Interviewer: The target is the Divergent AAA domain protein from Segatella copri, possibly a single domain of it: MDIKKYIGETTEYDKKQEVERRKVKSWLKSVSAFANGTGGCLIFGIADNDTVVGLEDAKGDSEFISQKIKERIDPLPQTLIKIEDIDGKEVLLLHVLAGDDTPYYYIGDGMLETYVRIGNESVVAEATEHK

The starting antibody Fv, with heavy (HC) and light (LC) chains each numbered sequentially: VH: QVQLVESGGGVVQPGRSLRLSCAASGFTFSSHLMHWVRQAPGKGLEWVAVISRNGGSKYYADSVKGRFTISRDNSKNTLYLQMNSLRAEDTAVYYCARLFRYKGVPVPAMDIWGQGTMVTVSS VL: DIQMTQSPSTLSASVGDRVTITCRASQSVYSYLAWYQQKPGKAPKLLIYKASILQSGVPLRFSGSGSGTEFTLTISSLQPDDFATYYCQQGRKFFTFGQGTKVEIK

The predicted pose of the binder on its target:
Amino acid sequence: MDIKKYIGETTEYDKKQEVERRKVKSWLKSVSAFANGTGGCLIFGIADNDTVVGLEDAKGDSEFISQKIKERIDPLPQTLIKIEDIDGKEVLLLHVLAGDDTPYYYIGDGMLETYVRIGNESVVAEATEHK
Amino acid sequence: QVQLVESGGGVVQPGRSLRLSCAASGFTFSSHLMHWVRQAPGKGLEWVAVISRNGGSKYYADSVKGRFTISRDNSKNTLYLQMNSLRAEDTAVYYCARLFRYKGVPVPAMDIWGQGTMVTVSS
Amino acid sequence: DIQMTQSPSTLSASVGDRVTITCRASQSVYSYLAWYQQKPGKAPKLLIYKASILQSGVPLRFSGSGSGTEFTLTISSLQPDDFATYYCQQGRKFFTFGQGTKVEIK
């Protein structure tokens, strides 16, 4: 799969095989990090080796993602969801724009935390503060 | 003006249930995480529970987990606390409080509190 | 859970005194610490958030400092209106209060 064909000029991205329904922090932390940084894209339905595995219910996943962002990310970031057909399989692209109202918090697991990108990982911003 | 008003307190026997309400006005209720905090007579503040903006996530202090349920109705600007299996140690003034927001961003503090409602659990 | 320990539990001071109240967390709360003032029969009032930022309308004689596990609330010159109980609250993990510090005016 040529990821750049689908994400365009976006340079920050994470690949996920599925939309995790129980451990939602696994992908929501990147929503916080992209909103706190320069934006980015979460790509669901893709394996680490770029194999298209697809999503069983991409429309249901889209609704779930929207609800969890409204529930767990504050302020509400600007996002765009696109469902693409790749090799006969559905893949979901969650574009997260750089936010104007930083910091964007992840709210869950009894915590208020912000995330930032360090390399290709989303890490707790408060743990990286140096001032 | 921004206001929170609790109601539903009273005297109840151990093992009974009680439902508290908190009416919000003067702000966009659905934009704020909401909390319950209690204070036993002559004692300090104890955080009880929090609910997310849409009501989808709830978190409780261990002392009330399994017995208390926080809920909200954003169409009525109302926060609730359902208290089941009440015990003497639940005797307290119960406050509702909103999570503070500064210029649209949440702050981990509570800026507006109600005046509280008294719950007394005694035989 | 993150335990918050305040000291002292009670203090007596005269008008004009500098008063310092400390709050210790059992683990780092970064700068997610708030201070509240509570007068008898009243709800708590937010004084300071994020360890050191004064809430709007709070007199400049109040200040907060610290990060991580150690925090202080200072009243630079105690006034009669400052007779109250003061609570710290950590906001990293929903939420715990210190046990309170009662400030009594001599």

Designer: Every structure and outcome here comes from computation rather than measurement.

Interviewer: Would you keep HC Leu33Gly or drop it?

Designer: Drop it; predicted binding suffers badly. HC Leu33 rests against target Ile107, and glycine has no side chain to offer. The variant has no reliable pose, but losing that hydrophobic contact is a likely cause.

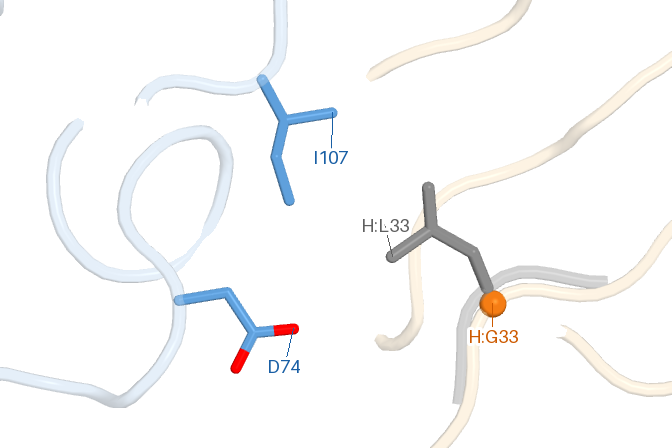
HC Leu33Gly overlaid on the earlier pose near target Asp74 and Ile107, with the old side chain gray, the new residue orange and the target blue. The close-ups each come from a single predicted structure, whose polar contacts are dashed; only those that persist from model to model count as bonds in the text.

Interviewer: Does LC Tyr32Val + Arg92Tyr improve on the incumbent, still our starting design?

Designer: No, predicted binding declines sharply. LC Tyr32 packs against and hydrogen-bonds to target Glu126, while LC Arg92 pairs backbones with target Leu112. Valine lacks tyrosine's reach and hydroxyl, but with no dependable pose, I can't divide the blame.

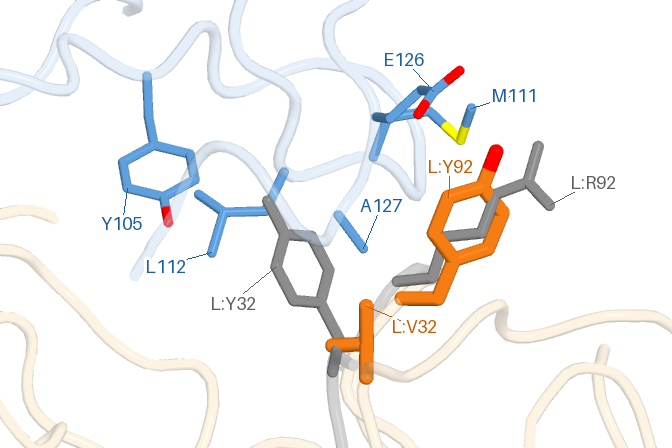
LC Tyr32Val + Arg92Tyr near target Leu112 and Glu126.

Interviewer: Tell me what HC Pro106Gly does to affinity.

Designer: Lowers it greatly, by prediction, and leaves the pose uncertain. The proline nestles against target Asp74, Pro75 and Tyr105. Glycine probably sacrifices both that packing and the loop's stiffness.

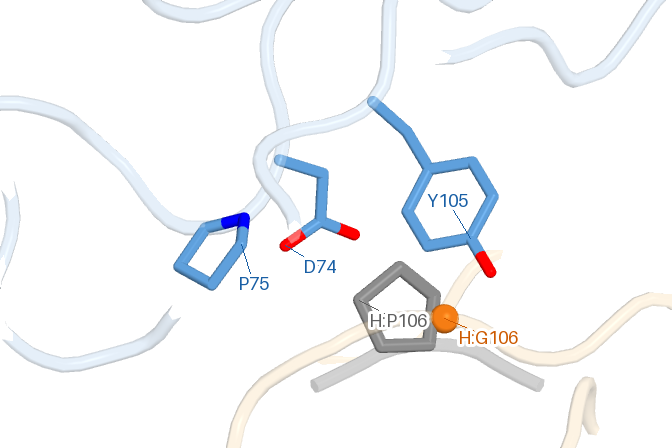
HC Pro106Gly overlaid on the earlier pose beside target Asp74, Pro75 and Tyr105.

Interviewer: Which direction does binding move with HC Ser57Val?

Designer: Upward in the model, making this the incumbent. Serine hydrogen-bonds to target Glu71 and Arg72; valine gives up those bonds and packs against both residues. Their long side chains have nonpolar stems, which may suit valine.

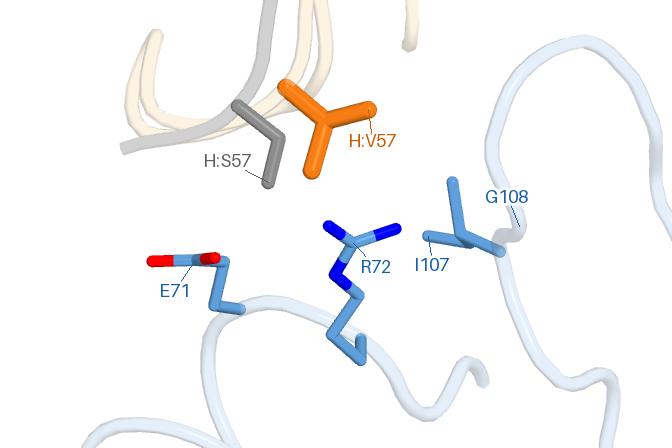
HC Ser57Val beside target Glu71 and Arg72.

Interviewer: Before I order HC Val57Asn + Tyr59Glu, does it hurt binding?

Designer: Yes, predicted binding suffers heavily. HC Asn57 hydrogen-bonds to target Arg72 and the Ile107 backbone, but stops packing on Glu71. HC Glu59 keeps tyrosine's contacts with target Asp109 and Gly110 and adds backbone hydrogen bonds. Those gains don't explain the decline; placing an acid beside Asp109 might.

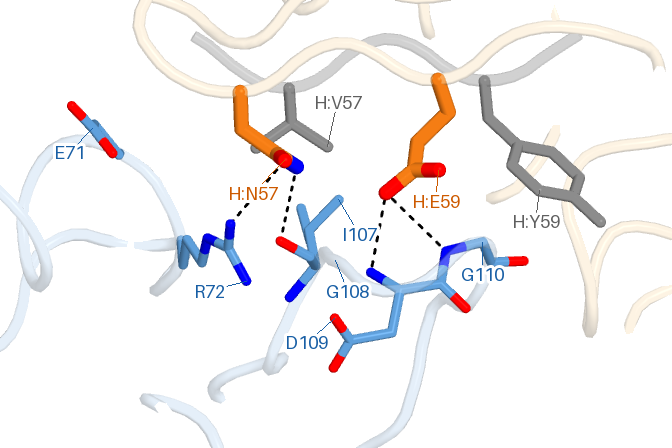
HC Val57Asn + Tyr59Glu near target Arg72, Ile107, Asp109 and Gly110.

Interviewer: Up, down or flat after HC Gly56Phe + LC Tyr30Ser + LC Phe94Leu?

Designer: Far down, as computed. HC Phe56 leans on target Glu71, which glycine only grazes. LC Ser30 trades packing on target Glu126 and Ala127 for a hydrogen bond to Glu126. LC Leu94 keeps the backbone bond to target Gly110 but loses Met111 and Leu112. Reduced aromatic packing may be responsible, though no substitution is isolated.

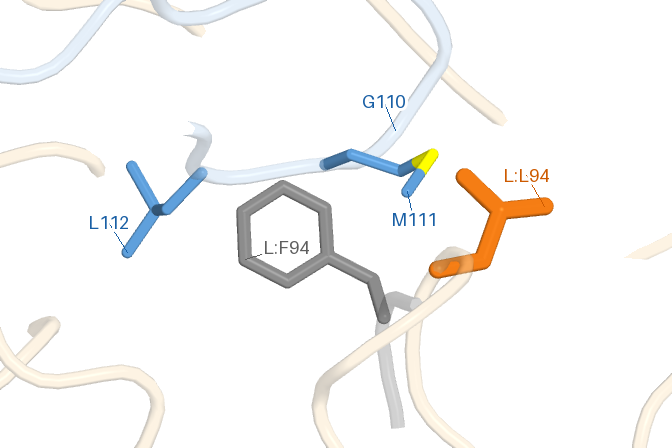
LC Phe94Leu beside target Gly110, Met111 and Leu112.

Interviewer: Keep or drop HC Asn54Thr + LC Tyr30Arg + LC Ser31Asn?

Designer: Keep it; predicted binding improves, and all three join the incumbent. HC Thr54 extends asparagine's packing on target Glu71 to Lys70. LC Arg30 exchanges packing on target Glu126 and Ala127 for a salt bridge with Glu113 and a hydrogen bond to the Ala125 backbone. LC position 31 makes no lasting contact either way. Elsewhere, HC Tyr59 gains backbone bonds to target Asp109 and Gly110. A positive charge plausibly suits this acidic patch, but credit belongs to the combination.

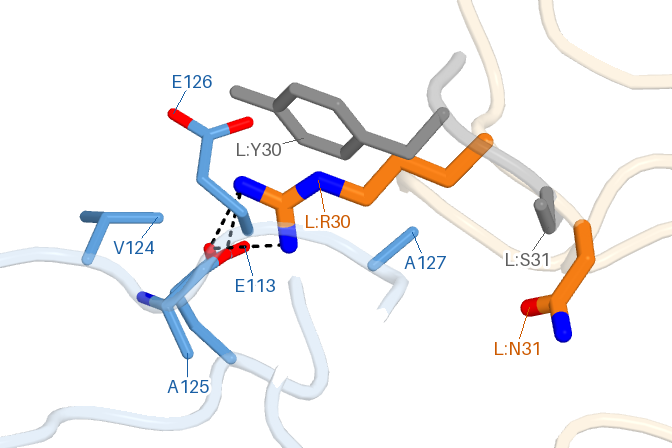
LC Tyr30Arg + Ser31Asn near target Glu113, Ala125 and Glu126.

Interviewer: Compared with that incumbent, does HC Val57Ser improve binding?

Designer: No, predicted binding declines. Serine regains its hydrogen bonds to target Glu71 and Arg72, but valine's packing on Arg72 goes, as does the bond from HC Tyr59 to target Gly110. Valine now leads in two backgrounds, suggesting that packing is worth more here than polar bonds.

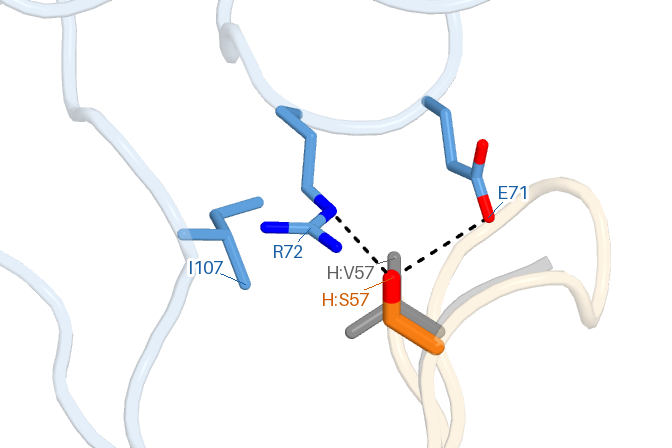
HC Val57Ser beside target Glu71 and Arg72.

Interviewer: What does HC Thr54Gln + Val105Asp do to affinity?

Designer: Lowers the predicted affinity steeply, with no trustworthy pose. HC Thr54 sits against target Lys70 and Glu71, and HC Val105 against target Pro75, Asp101 and Pro103. Aspartate could be repelled by Asp101, or the longer glutamine could fit poorly.

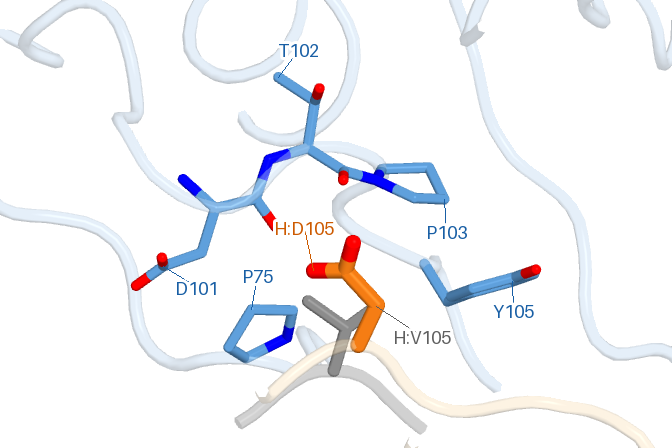
HC Val105Asp near target Pro75, Asp101 and Pro103.

Interviewer: Which way does binding go with HC Arg53Lys + Pro106Asn?

Designer: Far downward in the prediction, and the pose is unresolved. HC Arg53 forms a salt bridge with target Asp74 and hydrogen-bonds to the Lys70 and Ile73 backbones. Lysine keeps the charge but lacks arginine's broad array of donors. Asparagine also removes the proline packed on target Asp74, Pro75 and Tyr105, so either could be responsible.

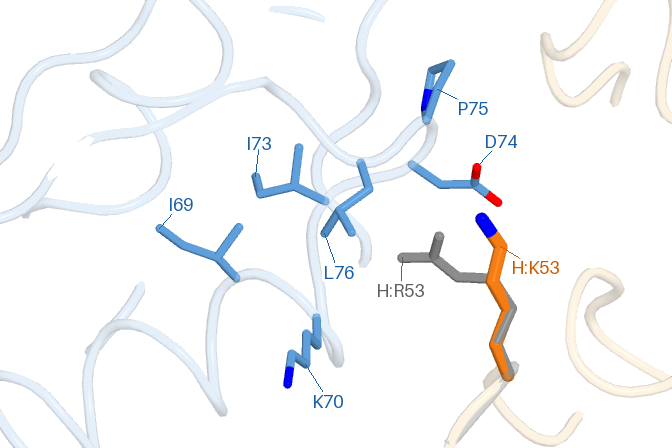
HC Arg53Lys overlaid on the earlier pose near target Lys70, Ile73 and Asp74.

Interviewer: Would HC Arg53Tyr + HC Tyr59Ser + LC Arg92Glu hurt binding?

Designer: Yes, severely, the model says, and it finds no convincing pose. HC Tyr53 cannot form the salt bridge to target Asp74. HC Ser59 is probably too short to cover target Gly108 through Gly110 as tyrosine does. LC Arg92 only brushes target Gly110 through Leu112, but glutamate brings negative charge toward an acidic region. Any of these could contribute.

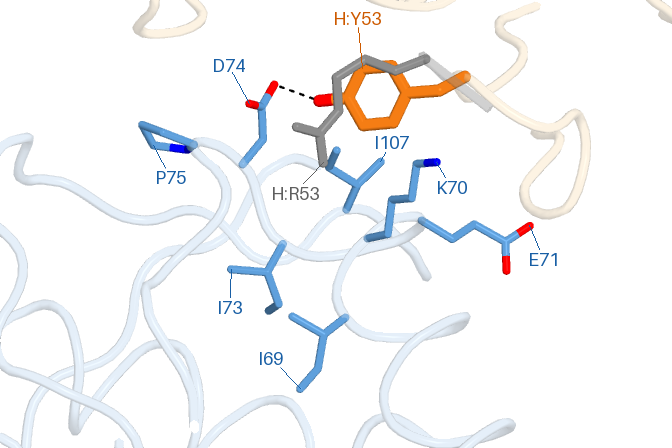
HC Arg53Tyr near target Lys70, Ile73 and Asp74.

Interviewer: Up, down or flat after HC Arg101Glu + LC Phe94Tyr?

Designer: Well down, by prediction, without a credible pose. HC Arg101 also forms a salt bridge with target Asp74, so reversing its charge should bring repulsion. LC Phe94 lies against target Gly110 and Leu112, where an added hydroxyl may be unwelcome. I suspect the charge reversal but can't separate them.

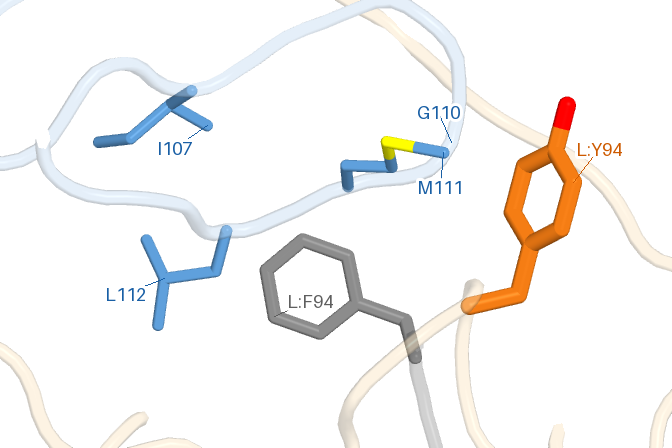
LC Phe94Tyr near target Gly110 and Leu112.

Interviewer: Would you keep HC Ser52Lys + Arg53Trp?

Designer: Drop it; computed binding is much weaker. Where serine hardly reaches target Glu71, HC Lys52 bonds to the Lys70 and Glu71 backbones and packs on Glu71 and Ile107. HC Trp53 still touches target Asp74 but loses the salt bridge and backbone bonds. HC Leu33 also leaves target Ile107. The new contacts apparently cannot compensate.

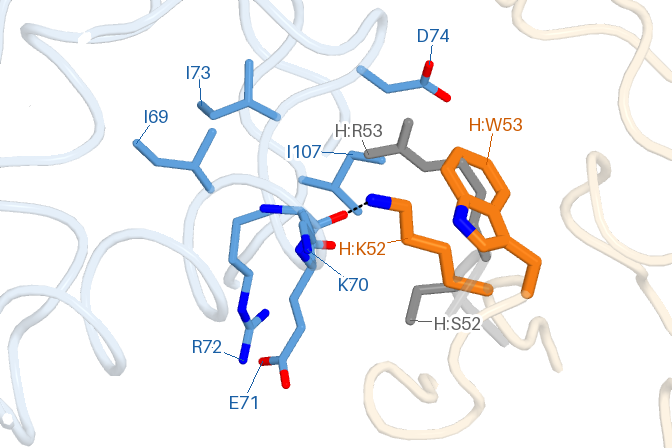
HC Ser52Lys + Arg53Trp near target Lys70, Glu71, Asp74 and Ile107.

Interviewer: Does HC Gly56Lys + HC Pro108Leu + LC Phe94Ile improve on the incumbent?

Designer: No, predicted binding falls a long way, and no pose is reliable. HC Gly56 and HC Pro108 merely skim target Glu71 and Leu112, respectively, but may shape their loops. Isoleucine removes the LC Phe94 ring from target Gly110 and Leu112. The cause remains open.

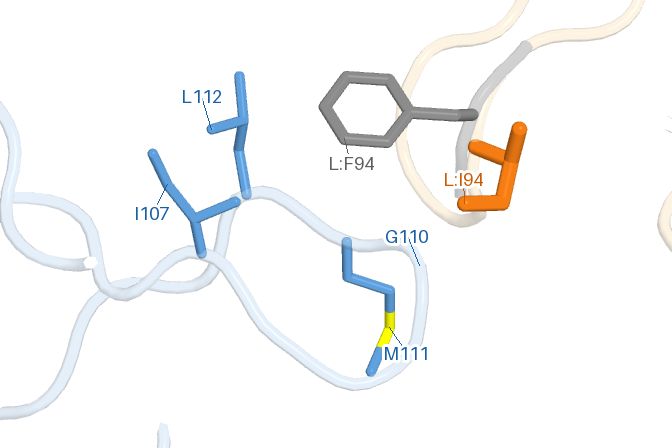
LC Phe94Ile overlaid on the earlier pose near target Gly110 and Leu112.

Interviewer: Tell me what HC Val105Ser + LC Lys93Pro does to affinity.

Designer: Raises it, by prediction, so both are carried forward. HC Ser105 keeps contact with target Pro75 and replaces packing on Asp101 and Pro103 with a hydrogen bond to the Pro103 backbone. LC Pro93 touches target Met111, as lysine does, and may stiffen its loop. Around them, HC Pro106 shifts from target Pro75 to Leu112, LC Tyr32 bonds to the Leu112 backbone, and LC Phe94 regains Met111. This step doesn't show which substitution matters more.

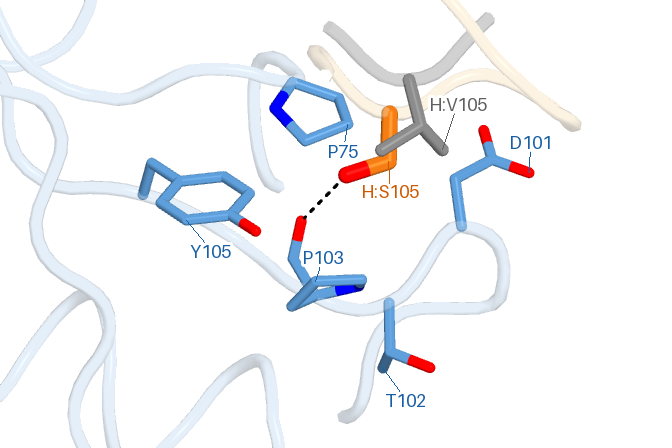
HC Val105Ser beside target Pro75, Asp101 and Pro103.

Interviewer: Which design is best overall?

Designer: That one, with a confidently modelled interface and far better predicted binding than the start. It carries HC Asn54Thr + Ser57Val + Val105Ser and LC Tyr30Arg + Ser31Asn + Lys93Pro: VH: QVQLVESGGGVVQPGRSLRLSCAASGFTFSSHLMHWVRQAPGKGLEWVAVISRTGGVKYYADSVKGRFTISRDNSKNTLYLQMNSLRAEDTAVYYCARLFRYKGSPVPAMDIWGQGTMVTVSS VL: DIQMTQSPSTLSASVGDRVTITCRASQSVRNYLAWYQQKPGKAPKLLIYKASILQSGVPLRFSGSGSGTEFTLTISSLQPDDFATYYCQQGRPFFTFGQGTKVEIK

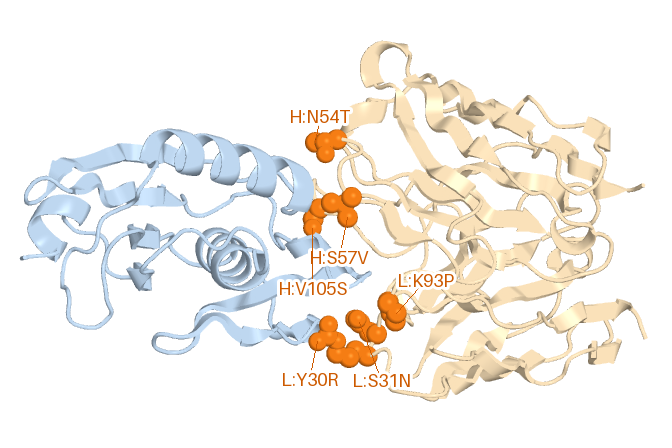
The whole final complex, with the target pale blue, the binder pale orange and side chains differing from the start as orange spheres.

Interviewer: What does this target want from a binder?

Designer: The predictions favor arginines facing its acids: HC Arg53 and Arg101 at target Asp74, and LC Arg30 and Arg92 at target Glu113. They also favor nonpolar packing, with HC Leu33 on target Ile107, HC Val57 on target Glu71 and Arg72, and HC Pro106 on target Asp74, Tyr105 and Leu112. Those last three binder positions have the clearest evidence, from single substitutions.

Less directly, they favor aromatic rings at HC Tyr59, LC Tyr32 and LC Phe94 along the target's Gly108 to Leu112 stretch, small polar residues at HC 54 and 105, and proline at LC 93. They argue against acids near the target's acids, glycine at HC 33 or 106, and assuming that extra hydrogen bonds will repay lost packing.